# Fitting a nanobody to a bacterial antidote protein

A phenylalanine in a loop near the N terminus was the most distinctive residue of the site on this target, a putative addiction module antidote protein from bacteria. The site also included helices bearing both hydrophobic and charged side chains. The binder was a 116-residue nanobody.

Target sequence: MTLETMPFDIAEHLNTPEEIREFLQEVAATGDESDFIHALSTAARAKGMTEIAKKVGVTRSSLYRSLAKSGNPRFSTIYKVTKALGVKLVVV

Starting nanobody: EVQLVESGGGLVQPGRSLTLSCAASGFTISHFPLGWYRQAPGKQRELVAAIYVRYTLSADSVKGRFTISRDNAKNSIYLQMNSLRPEDTALYYCAAFDMDTGVDYWGQGTQVTVSS

The predicted pose of the binder on its target:
Amino acid sequence: MTLETMPFDIAEHLNTPEEIREFLQEVAATGDESDFIHALSTAARAKGMTEIAKKVGVTRSSLYRSLAKSGNPRFSTIYKVTKALGVKLVVV
Amino acid sequence: EVQLVESGGGLVQPGRSLTLSCAASGFTISHFPLGWYRQAPGKQRELVAAIYVRYTLSADSVKGRFTISRDNAKNSIYLQMNSLRPEDTALYYCAAFDMDTGVDYWGQGTQVTVSS
Repeated sequence: MTLETMPFDIAEHLNTPEEIREFLQEVAATGDESDFIHALSTAARAKGMTEIAKKVGVTRSSLYRSLAKSGNPRFSTIYKVTKALGVKLVVV
Repeated sequence: EVQLVESGGGLVQPGRSLTLSCAASGFTISHFPLGWYRQAPGKQRELVAAIYVRYTLSADSVKGRFTISRDNAKNSIYLQMNSLRPEDTALYYCAAFDMDTGVDYWGQGTQVTVSS
């Protein structure tokens, strides 16, 4: 049962670029690819889905669909989302 | 049917410790964001701690004292509460968020009372 004024969403607790980066880093290190795609969705919602979609060059609904559990985004989409979030992908 | 059932609440003295448990049924928690919320009398419900895969966060008011963890084999999450204070007195709720459907699942809560 949910209360109308207090939905559970991790995105509401990612308030700085550093918090977003740390969230994505931990999920990338410890989850599977679906976990990371969902983490990108969470980070995009924390920053502003409309803003991120604009920077990526897609509609808001298209971006949401690509980053859903059943989505299979192209790597170019993933790269553009990370860039829009101010996060770098690196190989170590 | 999806259920979250909290346990482990009770009356404790300041400075003591308590462990809350939340058992999930009707879904597998391993890839869900999960968290603990609390609501004190006359206050809004607030996030205490959350976990997604191994990423954790905690509210500033409990940082260093409360630790969230998960056990996928038992389909459960836990909240270890150390150095309890009277202001930690609240009804504590377990919650899960389904990012694909947007549906939140909440337990009914377990009461924690910290008093001399």

Residues are numbered sequentially along each chain, without an antibody numbering scheme. All structures were computational predictions, and every outcome was calculated from the modelled interface rather than measured.

At the start, that phenylalanine, target F8, lay among binder P33, Y37, L47, A50 and F97. The binder's second complementarity-determining region (CDR2) covered target F23, V27 and D35, while CDR3 reached target H38 and K69. Each step applied changes to the current lead, the best design up to that point.

## Step 1: L34K and Y55K

When L34K and Y55K were introduced, the complex was predicted to be far weaker. Binder L34 in CDR1 had only grazed target F8, whereas Y55 in CDR2 had rested against target F23 and E26. The variant could not be placed reliably, so its contacts were unknown. Position 34 usually points into a nanobody's core, where a charge is costly, but losing the ring at 55 could also have been responsible. Neither change was kept.

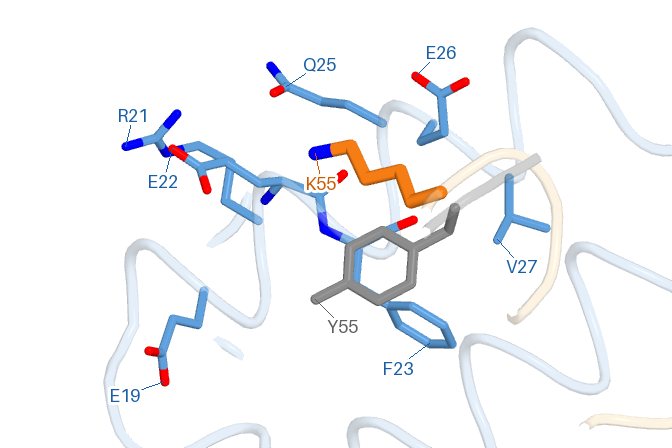
Y55K, with the variant overlaid on the earlier pose, showing the old side chain in gray, the new one in orange and target residues including E22, F23 and E26 in blue. These views use one predicted model apiece and draw its polar contacts as dashes; the discussion ignores those that don't recur across predictions.

## Step 2: I51L and Y52D

The predicted affinity of the variant with I51L and Y52D came out far behind that of the current lead. In CDR2, I51 had made no persistent contact, but Y52 had nestled against target I10, F23, V27 and A39 and hydrogen-bonded to the backbone of target D35. No dependable binding orientation emerged for the variant. A short, charged aspartate probably suited that hydrophobic patch poorly, although its effect was not separated from that of I51L.

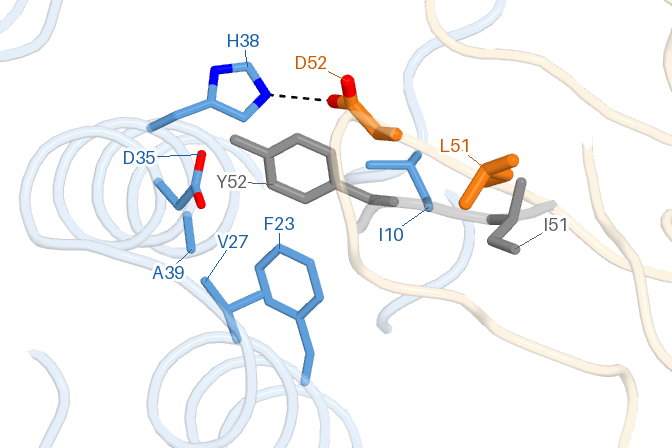
Y52D and I51L, shown with target I10, F23, V27, D35 and A39.

## Step 3: L34F and Y52S

For predicted binding, L34F with Y52S was strongly detrimental. Again, the variant's position on the target was too uncertain to read contacts from. Serine retained a hydroxyl at binder position 52, but lacked the ring that had spanned the target's hydrophobic patch and was probably too short to reach the backbone of target D35. The larger phenylalanine at 34 may also have crowded the nanobody's core.

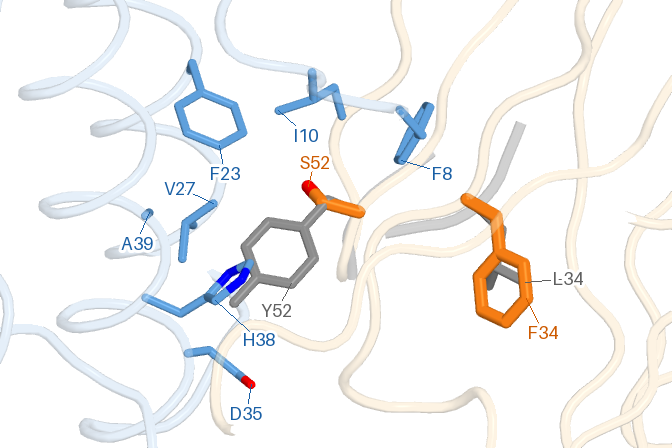
Y52S and L34F, shown with target F8, I10, F23, V27 and D35.

## Step 4: I51V and Y52A

The variant carrying I51V and Y52A was computed to perform far worse than the current lead. Valine trimmed a binder residue with no lasting target contact, while alanine removed both the ring and the hydroxyl of Y52. The model offered no trustworthy arrangement of the complex. Loss of Y52 was the common thread in steps 2 to 4, making it the likeliest cause, though each included another change. The starting design remained the current lead.

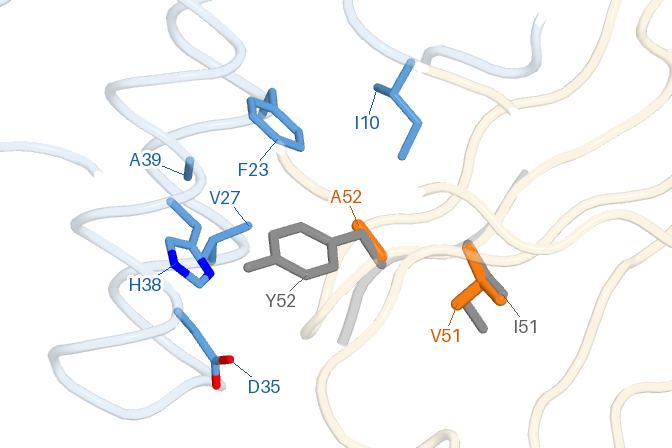
Y52A and I51V, overlaid on the earlier pose beside target I10, F23, V27 and D35.

## Step 5: R54G

With R54G introduced, the modelled complex was tighter. The CDR2 arginine had leaned against target T30, whereas glycine formed a hydrogen bond to that residue through its own backbone. Elsewhere, binder Y93 gained contact with target L3. Glycine can adopt backbone angles that strain other residues, and this freedom may have let the loop turn toward the threonine. R54G was carried forward.

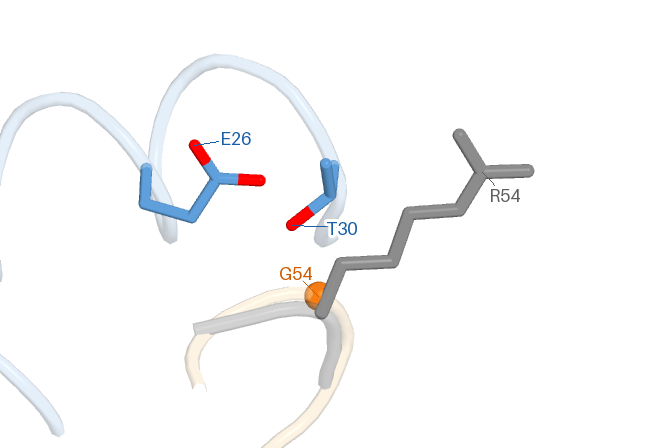
R54G beside target E26 and T30.

## Step 6: L57K

Set against the current lead, the L57K variant came out about even in predicted affinity. Lysine preserved this CDR2 position's contact with target H13 and added a salt bridge to target E19. Charged groups give up favorable interactions with water when they pair, which may explain why the extra bridge brought no clear benefit. The change was not kept.

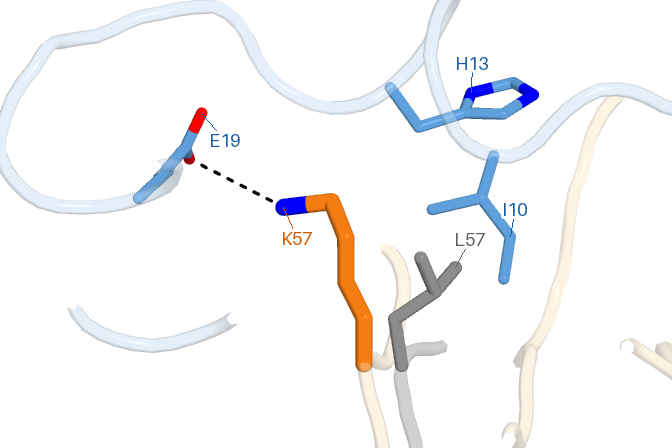
L57K with target I10, H13 and E19.

## Step 7: Y52N and L57K

As far as computed binding went, Y52N with L57K was detrimental. Binder N52 still touched target I10 and F23, but lost the tyrosine's contacts with target V27, D35 and H38, including the hydrogen bond to the D35 backbone. Binder K57 again paired with target E19 and also bonded to the backbone of target H13.

Because L57K alone had been neutral on the same lead, this comparison pointed to Y52N. Asparagine was apparently too small to cover the patch and reach the backbone beyond it. The pair was discarded.

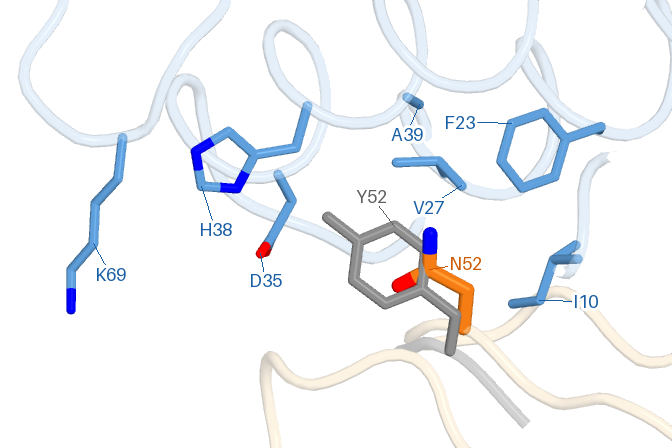
Y52N among target I10, F23, V27, D35 and H38.

## Step 8: H31D and D100Y

The variant combining H31D and D100Y performed far worse than the current lead in the prediction. H31 in CDR1 had touched and hydrogen-bonded to target D35, but aspartate made no stable contact, plausibly because the like charges repelled. Binder Y52 also lost its hold on D35, and binder Y93 left target L3. In CDR3, Y100 kept contact with target K69 and added packing and a hydrogen bond with target H38. The losses around D35 offered the simpler explanation, but neither change was tested alone, and both were dropped.

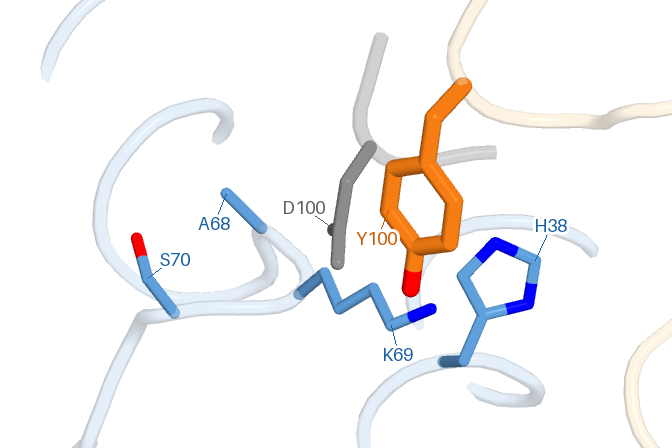
D100Y near target H38, A68, K69 and S70.

## Step 9: P33A and Y55F

Introducing P33A and Y55F gave a tighter predicted complex. Both binder positions kept their partners: A33 touched target F8, and F55 lay against target F23 and E26. The backbone of binder M99 gained a hydrogen bond to target H38. Meanwhile, binder Y52 and Y93 lost contact with target I10 and L3, respectively, and binder D104 lost its bond to the target F8 backbone.

These mixed shifts did not explain the gain, though they suggested that the hydroxyl at 55 was dispensable. Both changes joined R54G in the current lead.

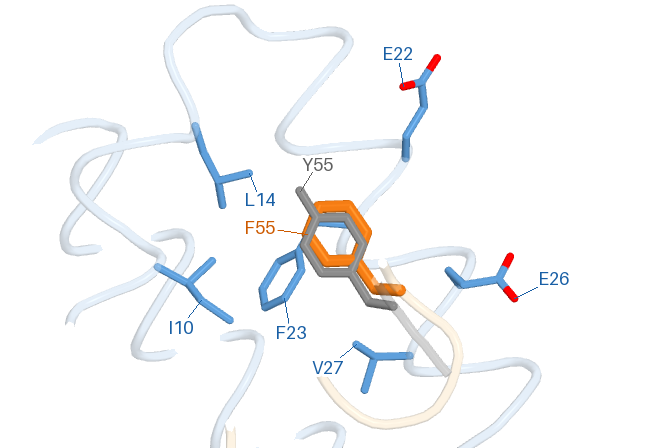
Y55F with target I10, F23, E26 and V27.

## Step 10: A50L and V53H

In computed affinity, the variant with A50L and V53H fell behind the current lead. Within CDR2, L50 reached target H13 as well as F8, and H53 formed hydrogen bonds to target T30 and D35 while losing target G31. Binder Y52 and M99 also gained contact with target I10. However, binder Y37 came away from target F8, and Y52 lost its hydrogen bonding to D35. The bulkier side chains may have made their contacts by displacing better-placed neighbors. Neither was retained.

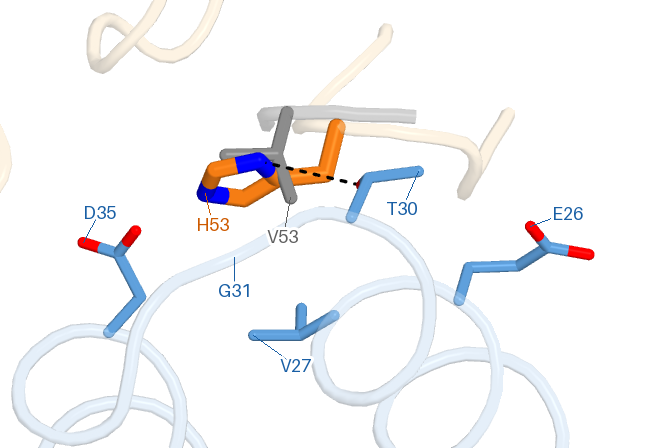
V53H beside target V27, T30, G31 and D35.

## Step 11: G102L and D104S

For modelled binding, G102L together with D104S was beneficial. In CDR3, G102 had made no consistent contact, whereas leucine reached target R45, whose long aliphatic stem can accommodate a hydrophobic partner. Binder S104 kept the aspartate's contact with target P7, and also touched target F8 and hydrogen-bonded to its backbone.

Binder Y37 gained a hydrogen bond to target H13, and binder A95 and F97 met target F8 and D9, respectively. Binder L57 lost H13, and the binder M99 backbone lost its bond to target H38. A closer fit around the target's N-terminal loop plausibly outweighed those losses. Both changes were carried forward, with the credit belonging to the pair.

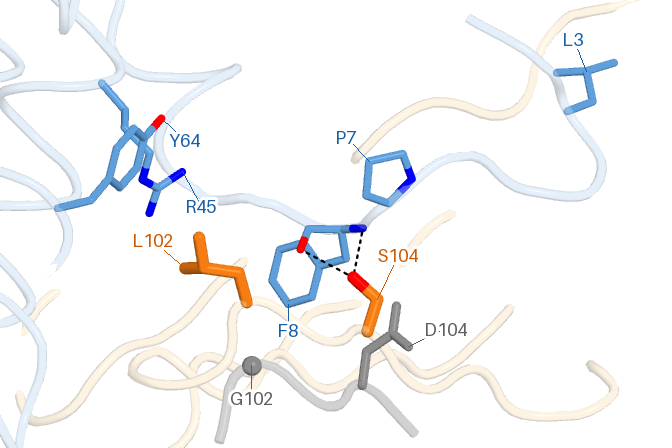
D104S and G102L with target P7, F8, R45 and Y64.

## Step 12: A95Y

The A95Y variant was predicted to perform worse than the current lead. At the base of CDR3, tyrosine touched target F8 as alanine had, and binder L47 also gained contact with that ring. However, binder W106 lost both its packing against target M6 and its hydrogen bond to the M6 backbone. The large side chain may have nudged the target's loop away from this part of the framework. Alanine stayed.

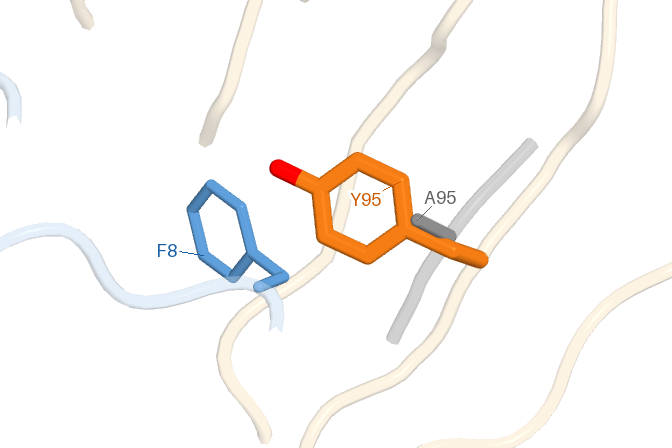
A95Y next to target F8.

## Step 13: V53Y and F97N

When V53Y and F97N were introduced, the computed complex was weaker. Binder Y53 exchanged target V27 for T30 and hydrogen-bonded to target D35, but binder H31 lost its contacts with D35 and binder Y52 lost its bond to that residue's backbone. In CDR3, N97 bonded to the backbone of target F8 while giving up target D9.

Gains elsewhere, including a salt bridge from binder D100 to target K69, did not compensate. As in step 10, a larger residue at 53 may have disturbed the arrangement around D35, though removing the ring at 97 could have mattered too. The current lead was unchanged.

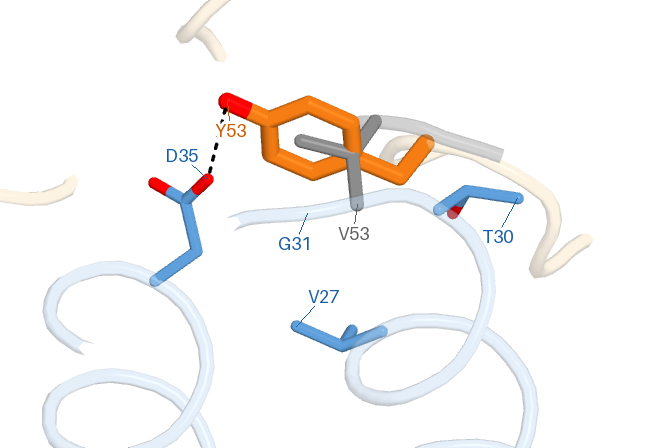
V53Y with target V27, T30, G31 and D35.

## Step 14: D100E

The expected affinity of the D100E variant came out roughly level with that of the current lead. The longer CDR3 acid preserved the hydrogen bonds to target H38 and the target K69 backbone, while its packing shifted from H38 and K69 to target A68 and K69. Either carboxylate seemed able to reach the same polar partners. Aspartate was retained.

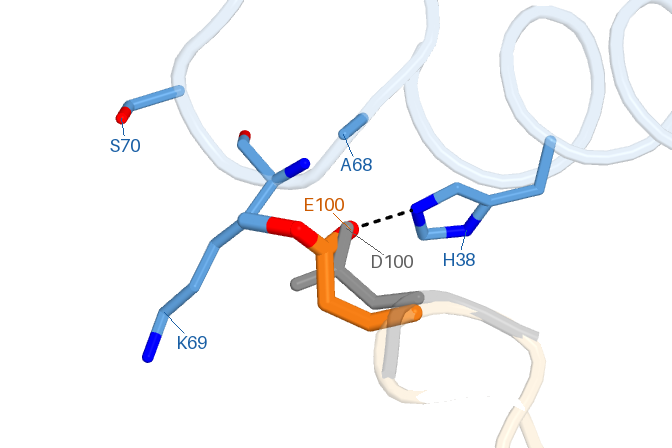
D100E beside target H38, A68, K69 and S70.

## Step 15: L102I

In terms of predicted binding, L102I was detrimental. Binder L102 had rested on target R45, but isoleucine found no lasting partner. Binder Y37 also lost its hydrogen bond to target H13, and binder W106 lost contact with target M6 and F8. Isoleucine matches leucine in size but branches nearer the backbone, so shape probably mattered here beyond hydrophobicity. Leucine was kept.

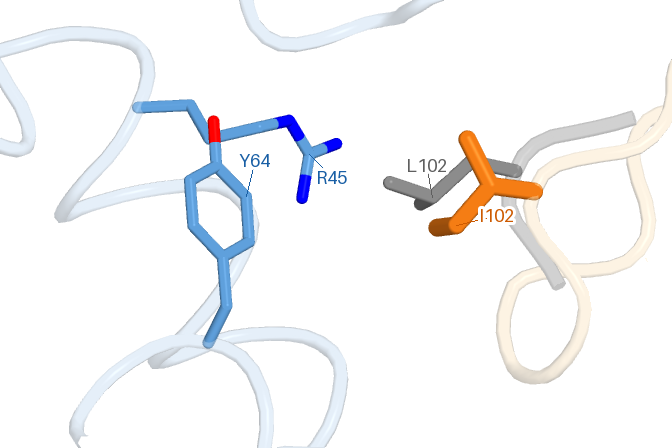
L102I with target R45 and Y64.

## Step 16: F32N

Against the target, the F32N variant was modelled as performing better than the current lead. Neither side chain at this CDR1 position engaged the target consistently. Elsewhere, binder A50 gained contact with target I10, and binder L102 with target Y64. An indirect adjustment of the loops was possible, but the contacts did not establish a mechanism. F32N was kept.

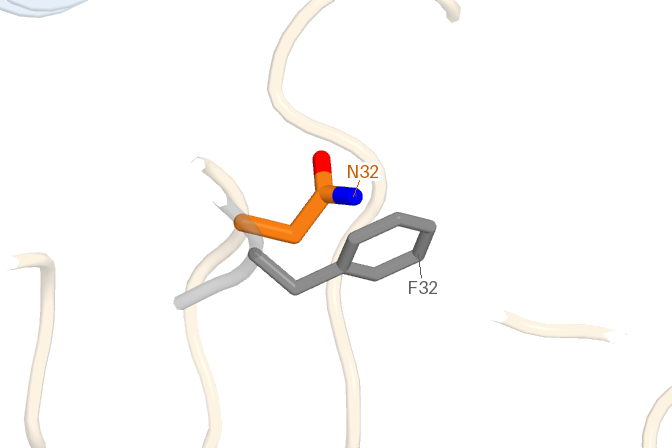
F32N, with no target residue near enough to be drawn.

## The final design and what the target wanted

The best design overall came from step 16 and carried F32N, P33A, R54G, Y55F, G102L and D104S. It was predicted to bind far better than the starting nanobody, and its interface was modelled with confidence.

Final sequence: EVQLVESGGGLVQPGRSLTLSCAASGFTISHNALGWYRQAPGKQRELVAAIYVGFTLSADSVKGRFTISRDNAKNSIYLQMNSLRPEDTALYYCAAFDMDTLVSYWGQGTQVTVSS

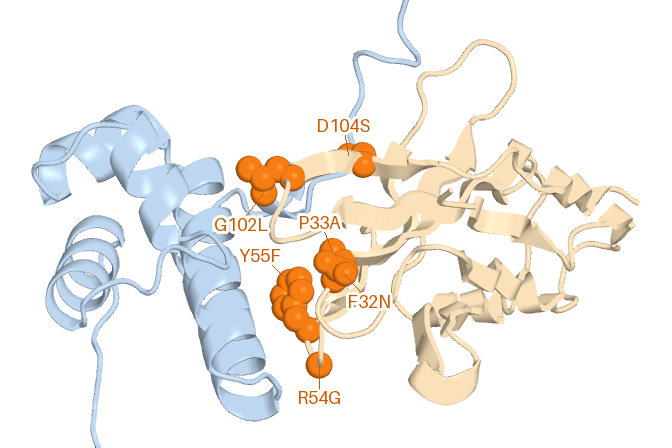
The whole final complex, with the target in pale blue, the binder in pale orange and side chains that differ from the start as orange spheres.

Around target F8, the predictions favored a pocket combining the binder's aromatic Y37, F97 and W106 with small residues at 33, 50, 95 and 104, where serine also bonded to the target backbone.

On the target's helices, they favored binder Y52 lying across F23 and V27 and bonding to the D35 backbone, a bond whose loss repeatedly accompanied poorer outcomes. Supporting it on the binder were histidine at 31, a compact valine at 53, glycine at 54 and an aromatic ring at 55. In CDR3, either acid at 100 suited target H38 and K69, and leucine at 102 suited target R45 and Y64. Away from direct contact, asparagine was preferred to phenylalanine at binder position 32.

The predictions argued against smaller replacements for binder Y52, tyrosine at 95 and isoleucine at 102. Less certainly, because the changes came in pairs, they disfavored an acid at 31, replacing L34, extra bulk at 50 or 53, lysine at 55, asparagine at 97 and tyrosine at 100. Overall, they favored keeping the fit around target F8 and D35 over adding polar contacts at its expense.